# Tuning an antibody Fv against a DUF3135 protein

The target is a DUF3135 domain-containing protein from Ramlibacter: MDRMHPDVRARYRVLQQEADFALWRAREGNHEMRSRLQAALRNEGPAPADPELQELRRLEADAEAKYRELRDFLRAEFERVPVA

The starting Fv, numbered sequentially along each chain: VH: EVKLEESGGGLVQPGGSMKLSCAASGFTFSDYDMNWVRQSPEKGLEWVAEIGPKSKGSAIYYAESVKERFTILRDDSKSSVYLQMNSLRAEDTGIYYCSREDDQPGPGSLFRMDVWGAGTTVTVSS VL: DIQMTQSPTSLSASVGETVTITCRTSENVGIFLTWYQQKQGKSPQVLVYNIYRLEDGVPSRFSGSGSGTQYSLKINSLQPEDFGTYYCQHDLLFPITFGGGTKLEIK

Predicted structure:
């Protein structure tokens, strides 16, 4: 649906790309941590350290924040009907 | 226990009016977006309207098919959301659910209709 | 409006089988993709939200995946209680829209 003003669509595209990338990073980190945990259970390497698990949580929080920014932007661009 | 309970449905003629109510309990109602969603065999689940919390300006949104005919209202003092339906048409027939949407800022509170009522049936028939 | 196309519209499967339900979207919906389960005579219930996150109490045999315009719900080792209708939904842009549903029947 292309009823969006071109400037708004351009900003939307940037916000969406940034959020999608942040999500991809978080999911790649999650896959890596799960793989390392499985290997550690088989005595094939060290378990993830606490700072690494904290970094994964930070990546997840960053992705969440970027998607909230995207959704807030899109909702601000929609017309509102005042509460009667 | 978090609970939503709809009421006010029934049989109505085309062109008539009806008001649905949704009473909430077990949570801080004033913090949540509230939605009406309807369901029919022909269209499945169809979002109808949303009203936001006061902290977000009580923003209101409607599906195009109901805009100018339906009015969503909330009363935080009664923990209730309402749907006033005017100029009803046969295609408005269905089960009407209210739902709460968790979109508050914070970890793990992303955007889902996590609580639904059991629904109230609206039949618009000649 | 973002169109949500589910496939298949219906399917039958036996207990113990693995099934996958697909949701295609007309635009990228990002993380704003939720799966609901609706048992006959009941209201929809959240199953998976944010593409892959299980709602509390949902068994681990359910999983979600996807990105961009294609998303999937996978059910491993079907159980008798899994029959019902499954819906995808986006909440990125107004209007909020749902998929047409997938009716899962278990023999």
């Amino acid at each position: 649906m292309d009823r969006m003003h071109p400037d708004v669509r351009a900003r939307y595209r940037v916000l969406q790309q940034e959020a999608d990338f942040a999500l991809w990073r978080a999911r790649e980190g999650n896959h890596e941590m799960r793989s390392r945990l499985q290997a550690a259970l088989r005595n094939e390497g060290p378990a993830p350290a606490d700072p690494e698990l904290q970094e994964l949580r930070r990546l997840e929080a960053d992705a969440e924040a970027k998607y909230r920014e995207l959704r807030d932007f899109l909702r601000a661009e929609f017309e509102r009907v005042p509460v009667a | 226990e978090v609970k939503l309970e709809e009421s006010g449905g029934g049989l109505v003629q085309p062109g008539g009016s009806m008001k649905l109510s949704c009473a909430a309990s077990g949570f801080t109602f004033s913090d949540y977006d509230m939605n009406w969603v309807r369901q029919s065999p022909e269209k499945g689940l169809e979002w109808v309207a949303e009203i936001g919390p006061k902290s977000k300006g009580s923003a209101i949104y409607y599906a195009e098919s109901v805009k100018e005919r339906f009015t969503i209202l909330r009363d935080d003092s009664k923990s209730s959301v309402y749907l006033q339906m005017n100029s009803l048409r046969a295609e408005d027939t269905g089960i009407y659910y209210c739902s709460r949407e968790d979109d508050q800022p914070g970890p793990g509170s992303l955007f889902r209709m996590d609580v639904w009522g059991a629904g109230t049936t609206v039949t618009v028939s000649s | 409006d973002i169109q949500m196309t589910q496939s298949p519209t219906s399917l039958s499967a036996s207990v113990g089988e693995t099934v996958t339900i697909t949701c295609r979207t007309s635009e990228n919906v990002g993380i704003f993709l939720t799966w609901y389960q609706q048992k006959q005579g009941k209201s929809p219930q959240v199953l998976v939200y944010n593409i892959y996150r299980l709602e509390d109490g949902v068994p681990s045999r359910f999983s979600g995946s996807g990105s961009g315009t294609q998303y999937s719900l996978k059910i491993n080792s079907l159980q008798p209680e899994d029959f019902g209708t499954y819906y995808c939904q986006h909440d990125l842009l107004f209007p909020i829209t749902f998929g047409g549903g997938t009716k899962l029947e278990i023999k």

All structures and effects on binding here are computational predictions, not measurements.

## VH A59H

Problem: What does a histidine bring to CDR-H2?

Solution: Predicted affinity falls with A59H. The alanine has no steady target contact, and the histidine only grazes target Glu79, which gains a hydrogen bond from VH Tyr61. These contacts do not explain the drop. The starting Fv remains the working design, which changes only when a variant ranks higher.

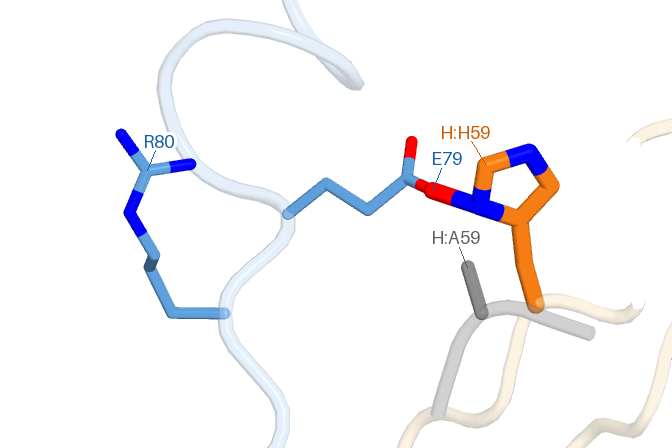
VH A59H near target Glu79 and Arg80, with the old side chain gray, the new one orange and target residues blue. Throughout, dashed lines are the polar contacts of just the one model drawn; only those that persist from model to model count as bonds in the text.

## VH E101P

Problem: Can proline replace an acid in CDR-H3?

Solution: E101P ranks far lower. VH Glu101 forms a salt bridge with target Arg71, whereas the variant cannot be placed reliably. Losing the charge, constraining the backbone or both may be responsible.

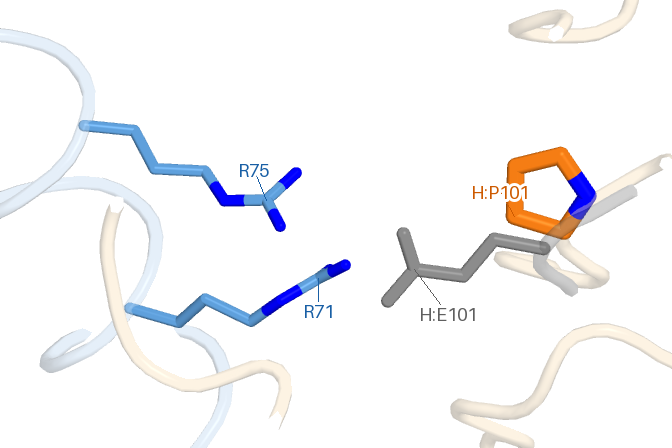
VH E101P with target Arg71 and Arg75.

## VL L93V

Problem: How does a shorter hydrophobic side chain fare in CDR-L3?

Solution: With L93V, predicted affinity falls sharply. Valine keeps the leucine's packing against target Leu74 and Phe78 and adds Met1, so the contacts leave this loss unexplained.

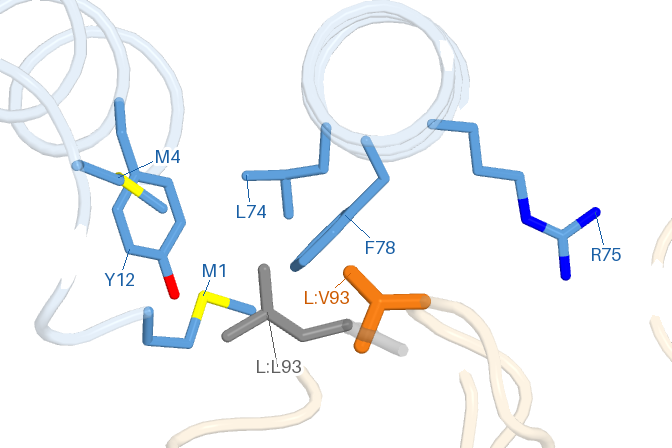
VL L93V with target Met1, Leu74, Arg75 and Phe78.

## VH E101Q + VL L92V

Problem: What if an acid becomes an amide while a leucine shrinks?

Solution: E101Q + L92V ranks far lower and yields no dependable structure. Glutamine cannot keep VH Glu101's salt bridge to target Arg71, and valine may fall short of target Tyr12, Leu70 and Leu74, where VL Leu92 rests. Either could matter.

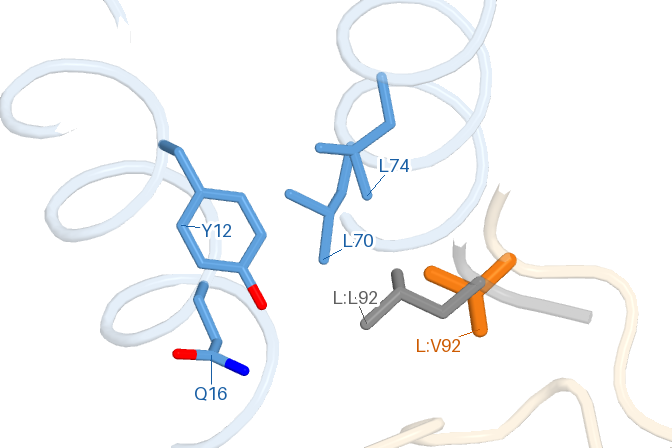
VL L92V with target Tyr12, Gln16, Leu70 and Leu74.

## VH Q104I

Problem: Does CDR-H3 position 104 prefer a polar or a nonpolar residue?

Solution: Q104I leaves predicted affinity about level and is not kept. A backbone hydrogen bond to target Arg68 fades to a glancing contact, and VL Ile31 leaves target Leu23, apparently at little net cost.

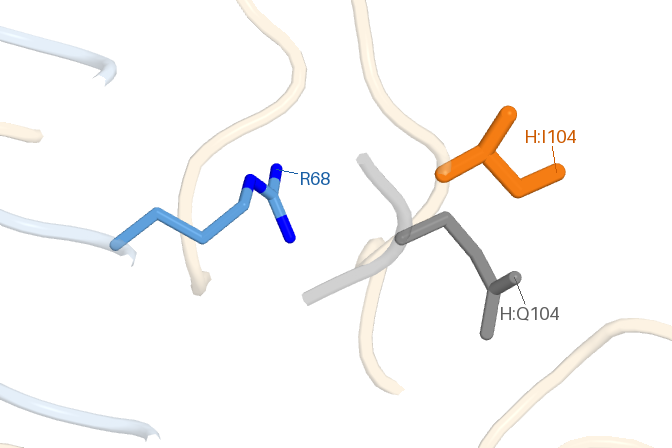
VH Q104I beside target Arg68.

## VH P105G + VL D91N

Problem: What follows from loosening CDR-H3 and removing a charge from CDR-L3?

Solution: Predicted affinity rises, and P105G + D91N joins the working design. VL Asn91 gives up the aspartate's salt bridges to target Arg71 and Arg75 but hydrogen-bonds to both. VH Gly105 loses the proline's faint contact with target Arg68.

In CDR-L2, VL Asn50 now bonds to target Glu64, while VL Tyr52 and Arg53 reach target Glu60. The broader grip may explain the gain, though neither mutation can be credited alone.

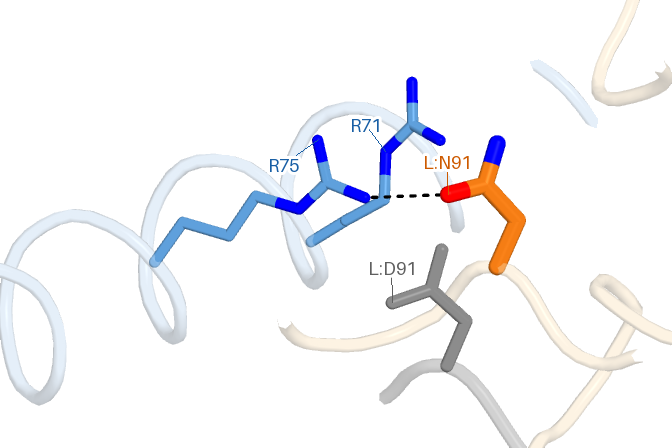
VL D91N with target Arg71 and Arg75.

## VH F111Y + VL N50F

Problem: How do new aromatic residues sit in CDR-H3 and CDR-L2?

Solution: F111Y + N50F ranks lower. VH Phe111 lies against target Glu64, Arg68 and Arg71; tyrosine keeps Arg71 and hydrogen-bonds to Arg68 but leaves Glu64. VL Phe50 replaces a hydrogen bond to target Glu64 with packing, and VH Asp103 loses its salt bridge to target Arg68.

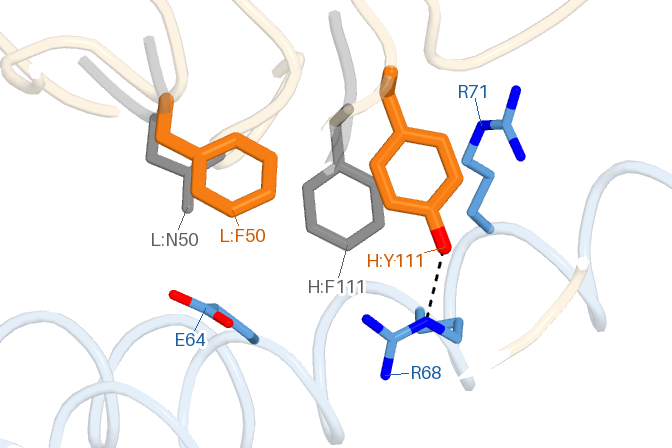
VH F111Y + VL N50F with target Glu64, Arg68 and Arg71.

## VL Y52F + VL F94E

Problem: What if CDR-L2 sheds a hydroxyl and CDR-L3 takes on an acid?

Solution: Predicted affinity falls steeply for Y52F + F94E, and the binding geometry is uncertain. Phenylalanine lacks the hydroxyl VL Tyr52 can offer target Glu60. Glutamate removes the VL Phe94 ring from target Arg75 and Glu79, and may repel the latter.

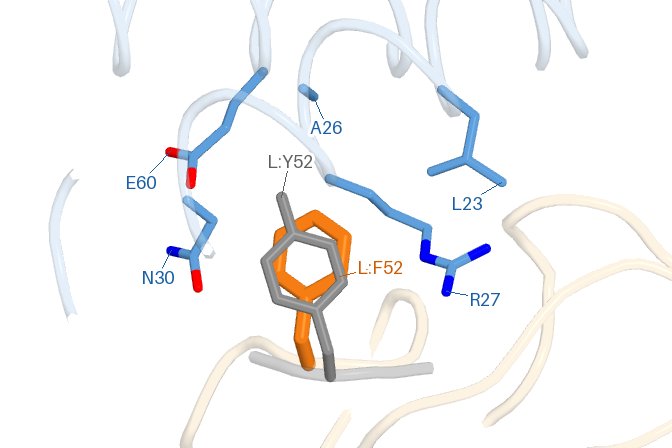
VL Y52F with target Arg27, Asn30 and Glu60.

## VH F111Y

Problem: What does this tyrosine do on its own?

Solution: F111Y alone ranks far lower. It again bonds to target Arg68 and leaves Glu64, while VL Asn50 and Tyr52 lose their hydrogen bonds to target Glu64 and Glu60. The hydroxyl seems to disturb the surrounding fit, and VL N50F probably softened that effect earlier.

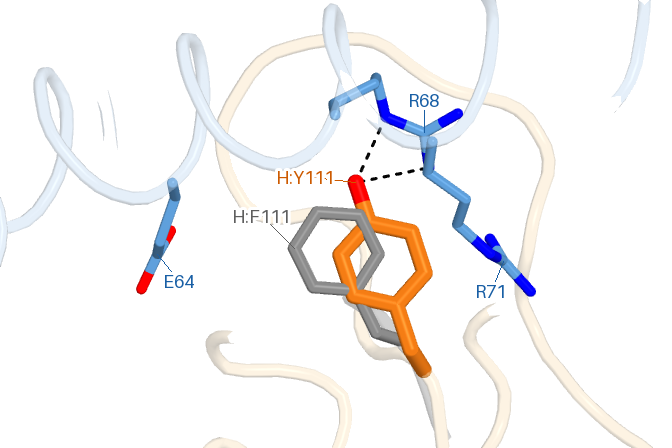
VH F111Y with target Glu64, Arg68 and Arg71.

## VH S58T + VH F111I

Problem: Do branched side chains suit these CDR-H2 and CDR-H3 sites?

Solution: Predicted affinity falls with S58T + F111I. Neither residue at VH 58 holds a target contact. VH Ile111 still meets target Arg68 and Arg71 but, like tyrosine, misses Glu64, and the same CDR-L2 hydrogen bonds vanish. This suggests that phenylalanine's particular shape matters.

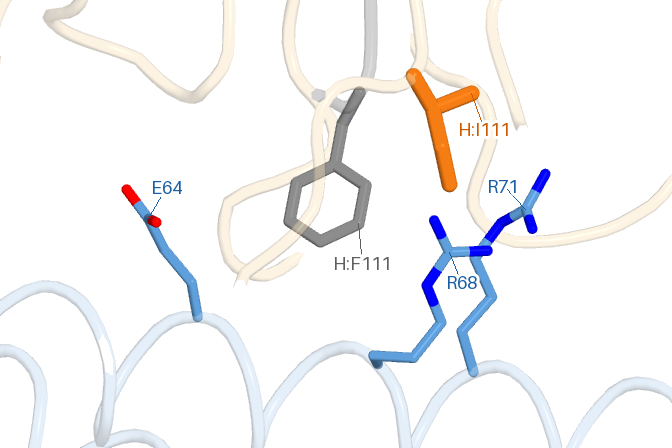
VH F111I with target Glu64, Arg68 and Arg71.

## VH S109D + VL F94D

Problem: How do the target's arginines receive added aspartates?

Solution: S109D + F94D ranks far lower. VH Asp109 turns a hydrogen bond with target Arg68 into a salt bridge, and VL Asp94 pairs with target Arg80. However, VL Asp94 also sits near the negative target Glu79 and gives up the ring's packing on Arg75. Repulsion and lost packing plausibly outweigh the new bridges.

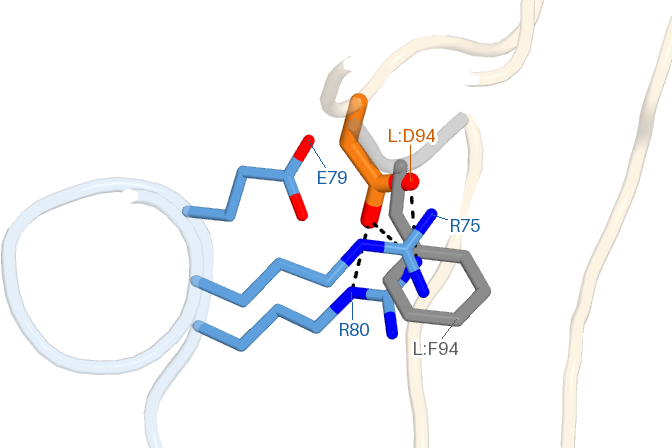
VL F94D with target Arg75, Glu79 and Arg80.

## VL F32S + VL I51G

Problem: What do smaller residues do in CDR-L1 and CDR-L2?

Solution: The F32S + I51G variant ranks lower. Serine loses VL Phe32's packing against target Tyr67 and Arg71, and glycine loses VL Ile51's light touch on target Leu23 and Arg27. The Fv shifts, perhaps for want of the ring's support, and CDR-L2 contacts with target Glu60 disappear.

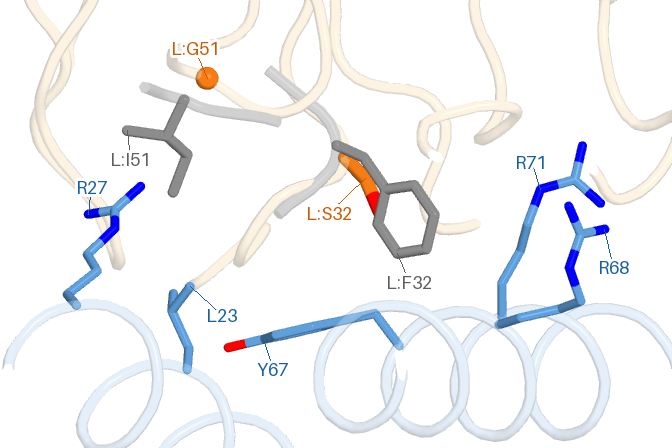
VL F32S + VL I51G with target Leu23, Arg27, Tyr67 and Arg71.

## VH F111I + VL I31R

Problem: How does the CDR-H3 isoleucine combine with an arginine in CDR-L1?

Solution: Predicted affinity falls a long way with F111I + I31R. VL Ile31 normally nestles against target Leu23 and Tyr67, a hydrophobic patch that probably suits a long, charged residue poorly. Without a trustworthy structure or an isolated I31R, that remains conjecture.

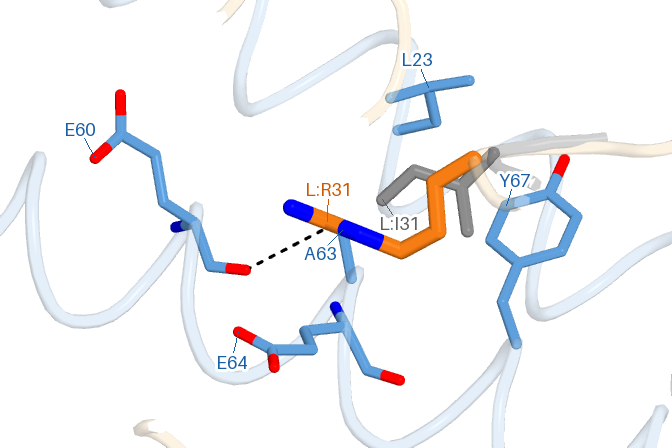
VL I31R with target Leu23, Glu60, Glu64 and Tyr67.

## VL L92I

Problem: Does the position of a side chain's branch matter in CDR-L3?

Solution: L92I ranks far lower. Leucine packs against target Arg71 and Leu74 and makes a backbone hydrogen bond to Arg75; isoleucine retains only Leu74. Branching next to the backbone may distort the loop's fit, consistent with the earlier variant containing L92V.

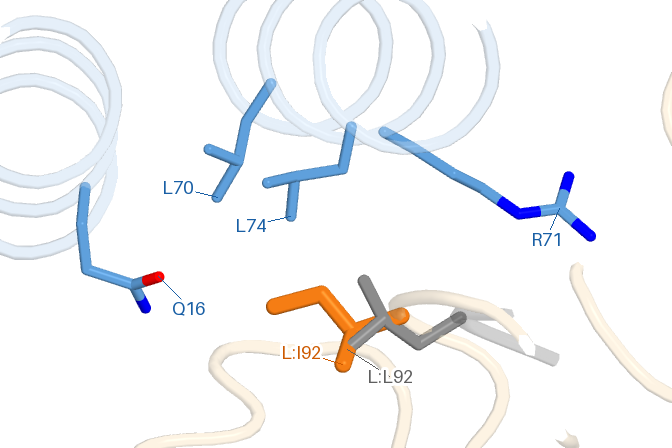
VL L92I with target Gln16, Leu70, Arg71 and Leu74.

## VL G30H

Problem: What happens when a CDR-L1 glycine acquires a ring?

Solution: G30H ranks higher and enters the working design. Glycine only brushes target Tyr67, whereas histidine hydrogen-bonds to target Tyr12 and packs against Tyr12, Gln16, Tyr67 and Leu70. A polar ring seems to suit this partly polar, partly hydrophobic surface enough to offset lost CDR-L2 contacts.

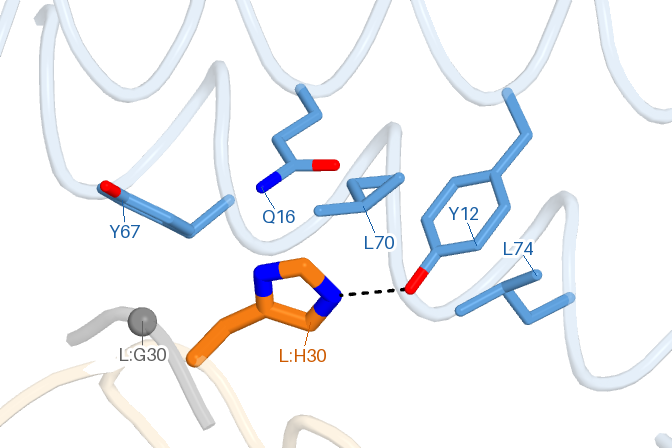
VL G30H with target Tyr12, Gln16, Tyr67 and Leu70.

## VH G105N + VH R112A

Problem: What if CDR-H3 takes on an amide and sheds an arginine?

Solution: Predicted affinity rises with G105N + R112A, and both mutations are kept. VH Asn105 hydrogen-bonds to target Arg68, which glycine hardly reaches. VH Gln104 and Ser109 add backbone hydrogen bonds to target Arg68 and Glu64, respectively. VH 112 has no steady target contact either way, but alanine could help through loop shape or charge, so the credit cannot be divided.

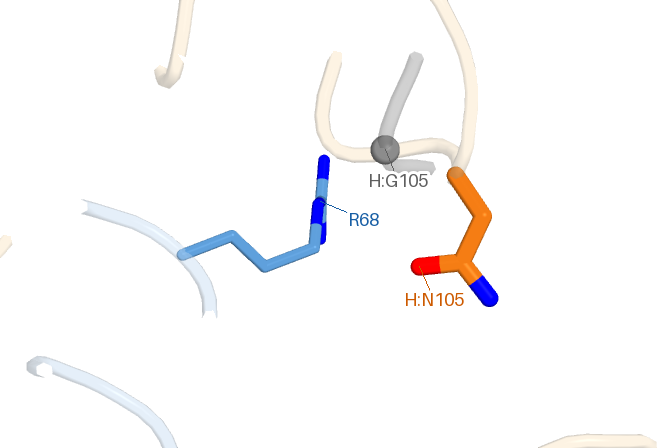
VH G105N beside target Arg68.

## VH S109N + VL Y52M

Problem: What comes of asparagine in CDR-H3 and methionine in CDR-L2?

Solution: S109N + Y52M ranks about the same, so the working design stands. VH Asn109 trades the serine's hydrogen bond to target Arg68 for one to Glu64. VL Met52 stays against target Arg27 but leaves Asn30. The changes appear to balance.

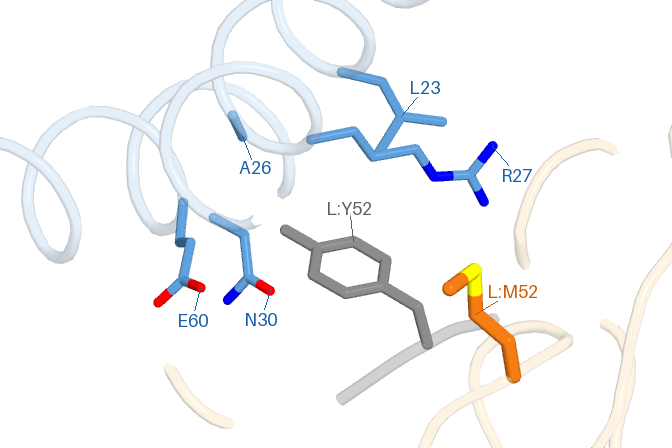
VL Y52M with target Arg27, Asn30 and Glu60.

## The final design: VH P105N + VH R112A + VL G30H + VL D91N

The best design overall: VH: EVKLEESGGGLVQPGGSMKLSCAASGFTFSDYDMNWVRQSPEKGLEWVAEIGPKSKGSAIYYAESVKERFTILRDDSKSSVYLQMNSLRAEDTGIYYCSREDDQNGPGSLFAMDVWGAGTTVTVSS VL: DIQMTQSPTSLSASVGETVTITCRTSENVHIFLTWYQQKQGKSPQVLVYNIYRLEDGVPSRFSGSGSGTQYSLKINSLQPEDFGTYYCQHNLLFPITFGGGTKLEIK

It ranks far higher than the starting Fv, and its interface is predicted with confidence. VH 105 reaches asparagine by way of glycine.

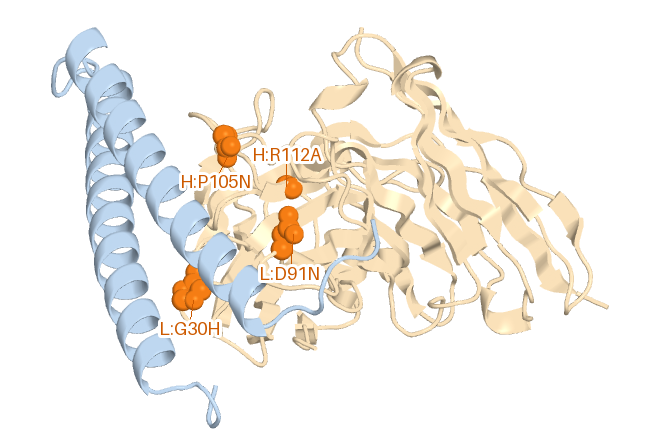
The final complex, with the target pale blue, the binder pale orange and side chains that differ from the start as orange spheres.

## What this target wants

The predictions favor a binder that grips the helical stretch from target Glu60 to Arg75 with both packing and polar bonds. In CDR-H3, that means VH Phe111 lying across target Glu64, Arg68 and Arg71, acidic VH Asp103 pairing with those arginines, and small polar residues at VH 105 and 109.

In CDR-L3, the favored set is neutral VL Asn91 bonding to target Arg71 and Arg75, leucines at VL 92 and 93 against target Leu74, and VL Phe94 against target Arg75 and Glu79. CDR-L1 surrounds target Tyr67 with a polar ring at VL 30, a hydrophobic residue at VL 31 and an aromatic one at VL 32. VH 104 appears more forgiving, as do VH 109 and VL 52 for some uncharged replacements.

The predictions disfavor tyrosine at VH 111, proline at VH 101 and branching next to the backbone at VL 92 or 93. Paired mutations also warn, less directly, against isoleucine at VH 111, acids at VL 94, arginine at VL 31 and serine at VL 32. Although this surface is rich in arginine, added salt bridges do not guarantee higher predicted affinity; close fit and well-placed hydrogen bonds appear to count for more.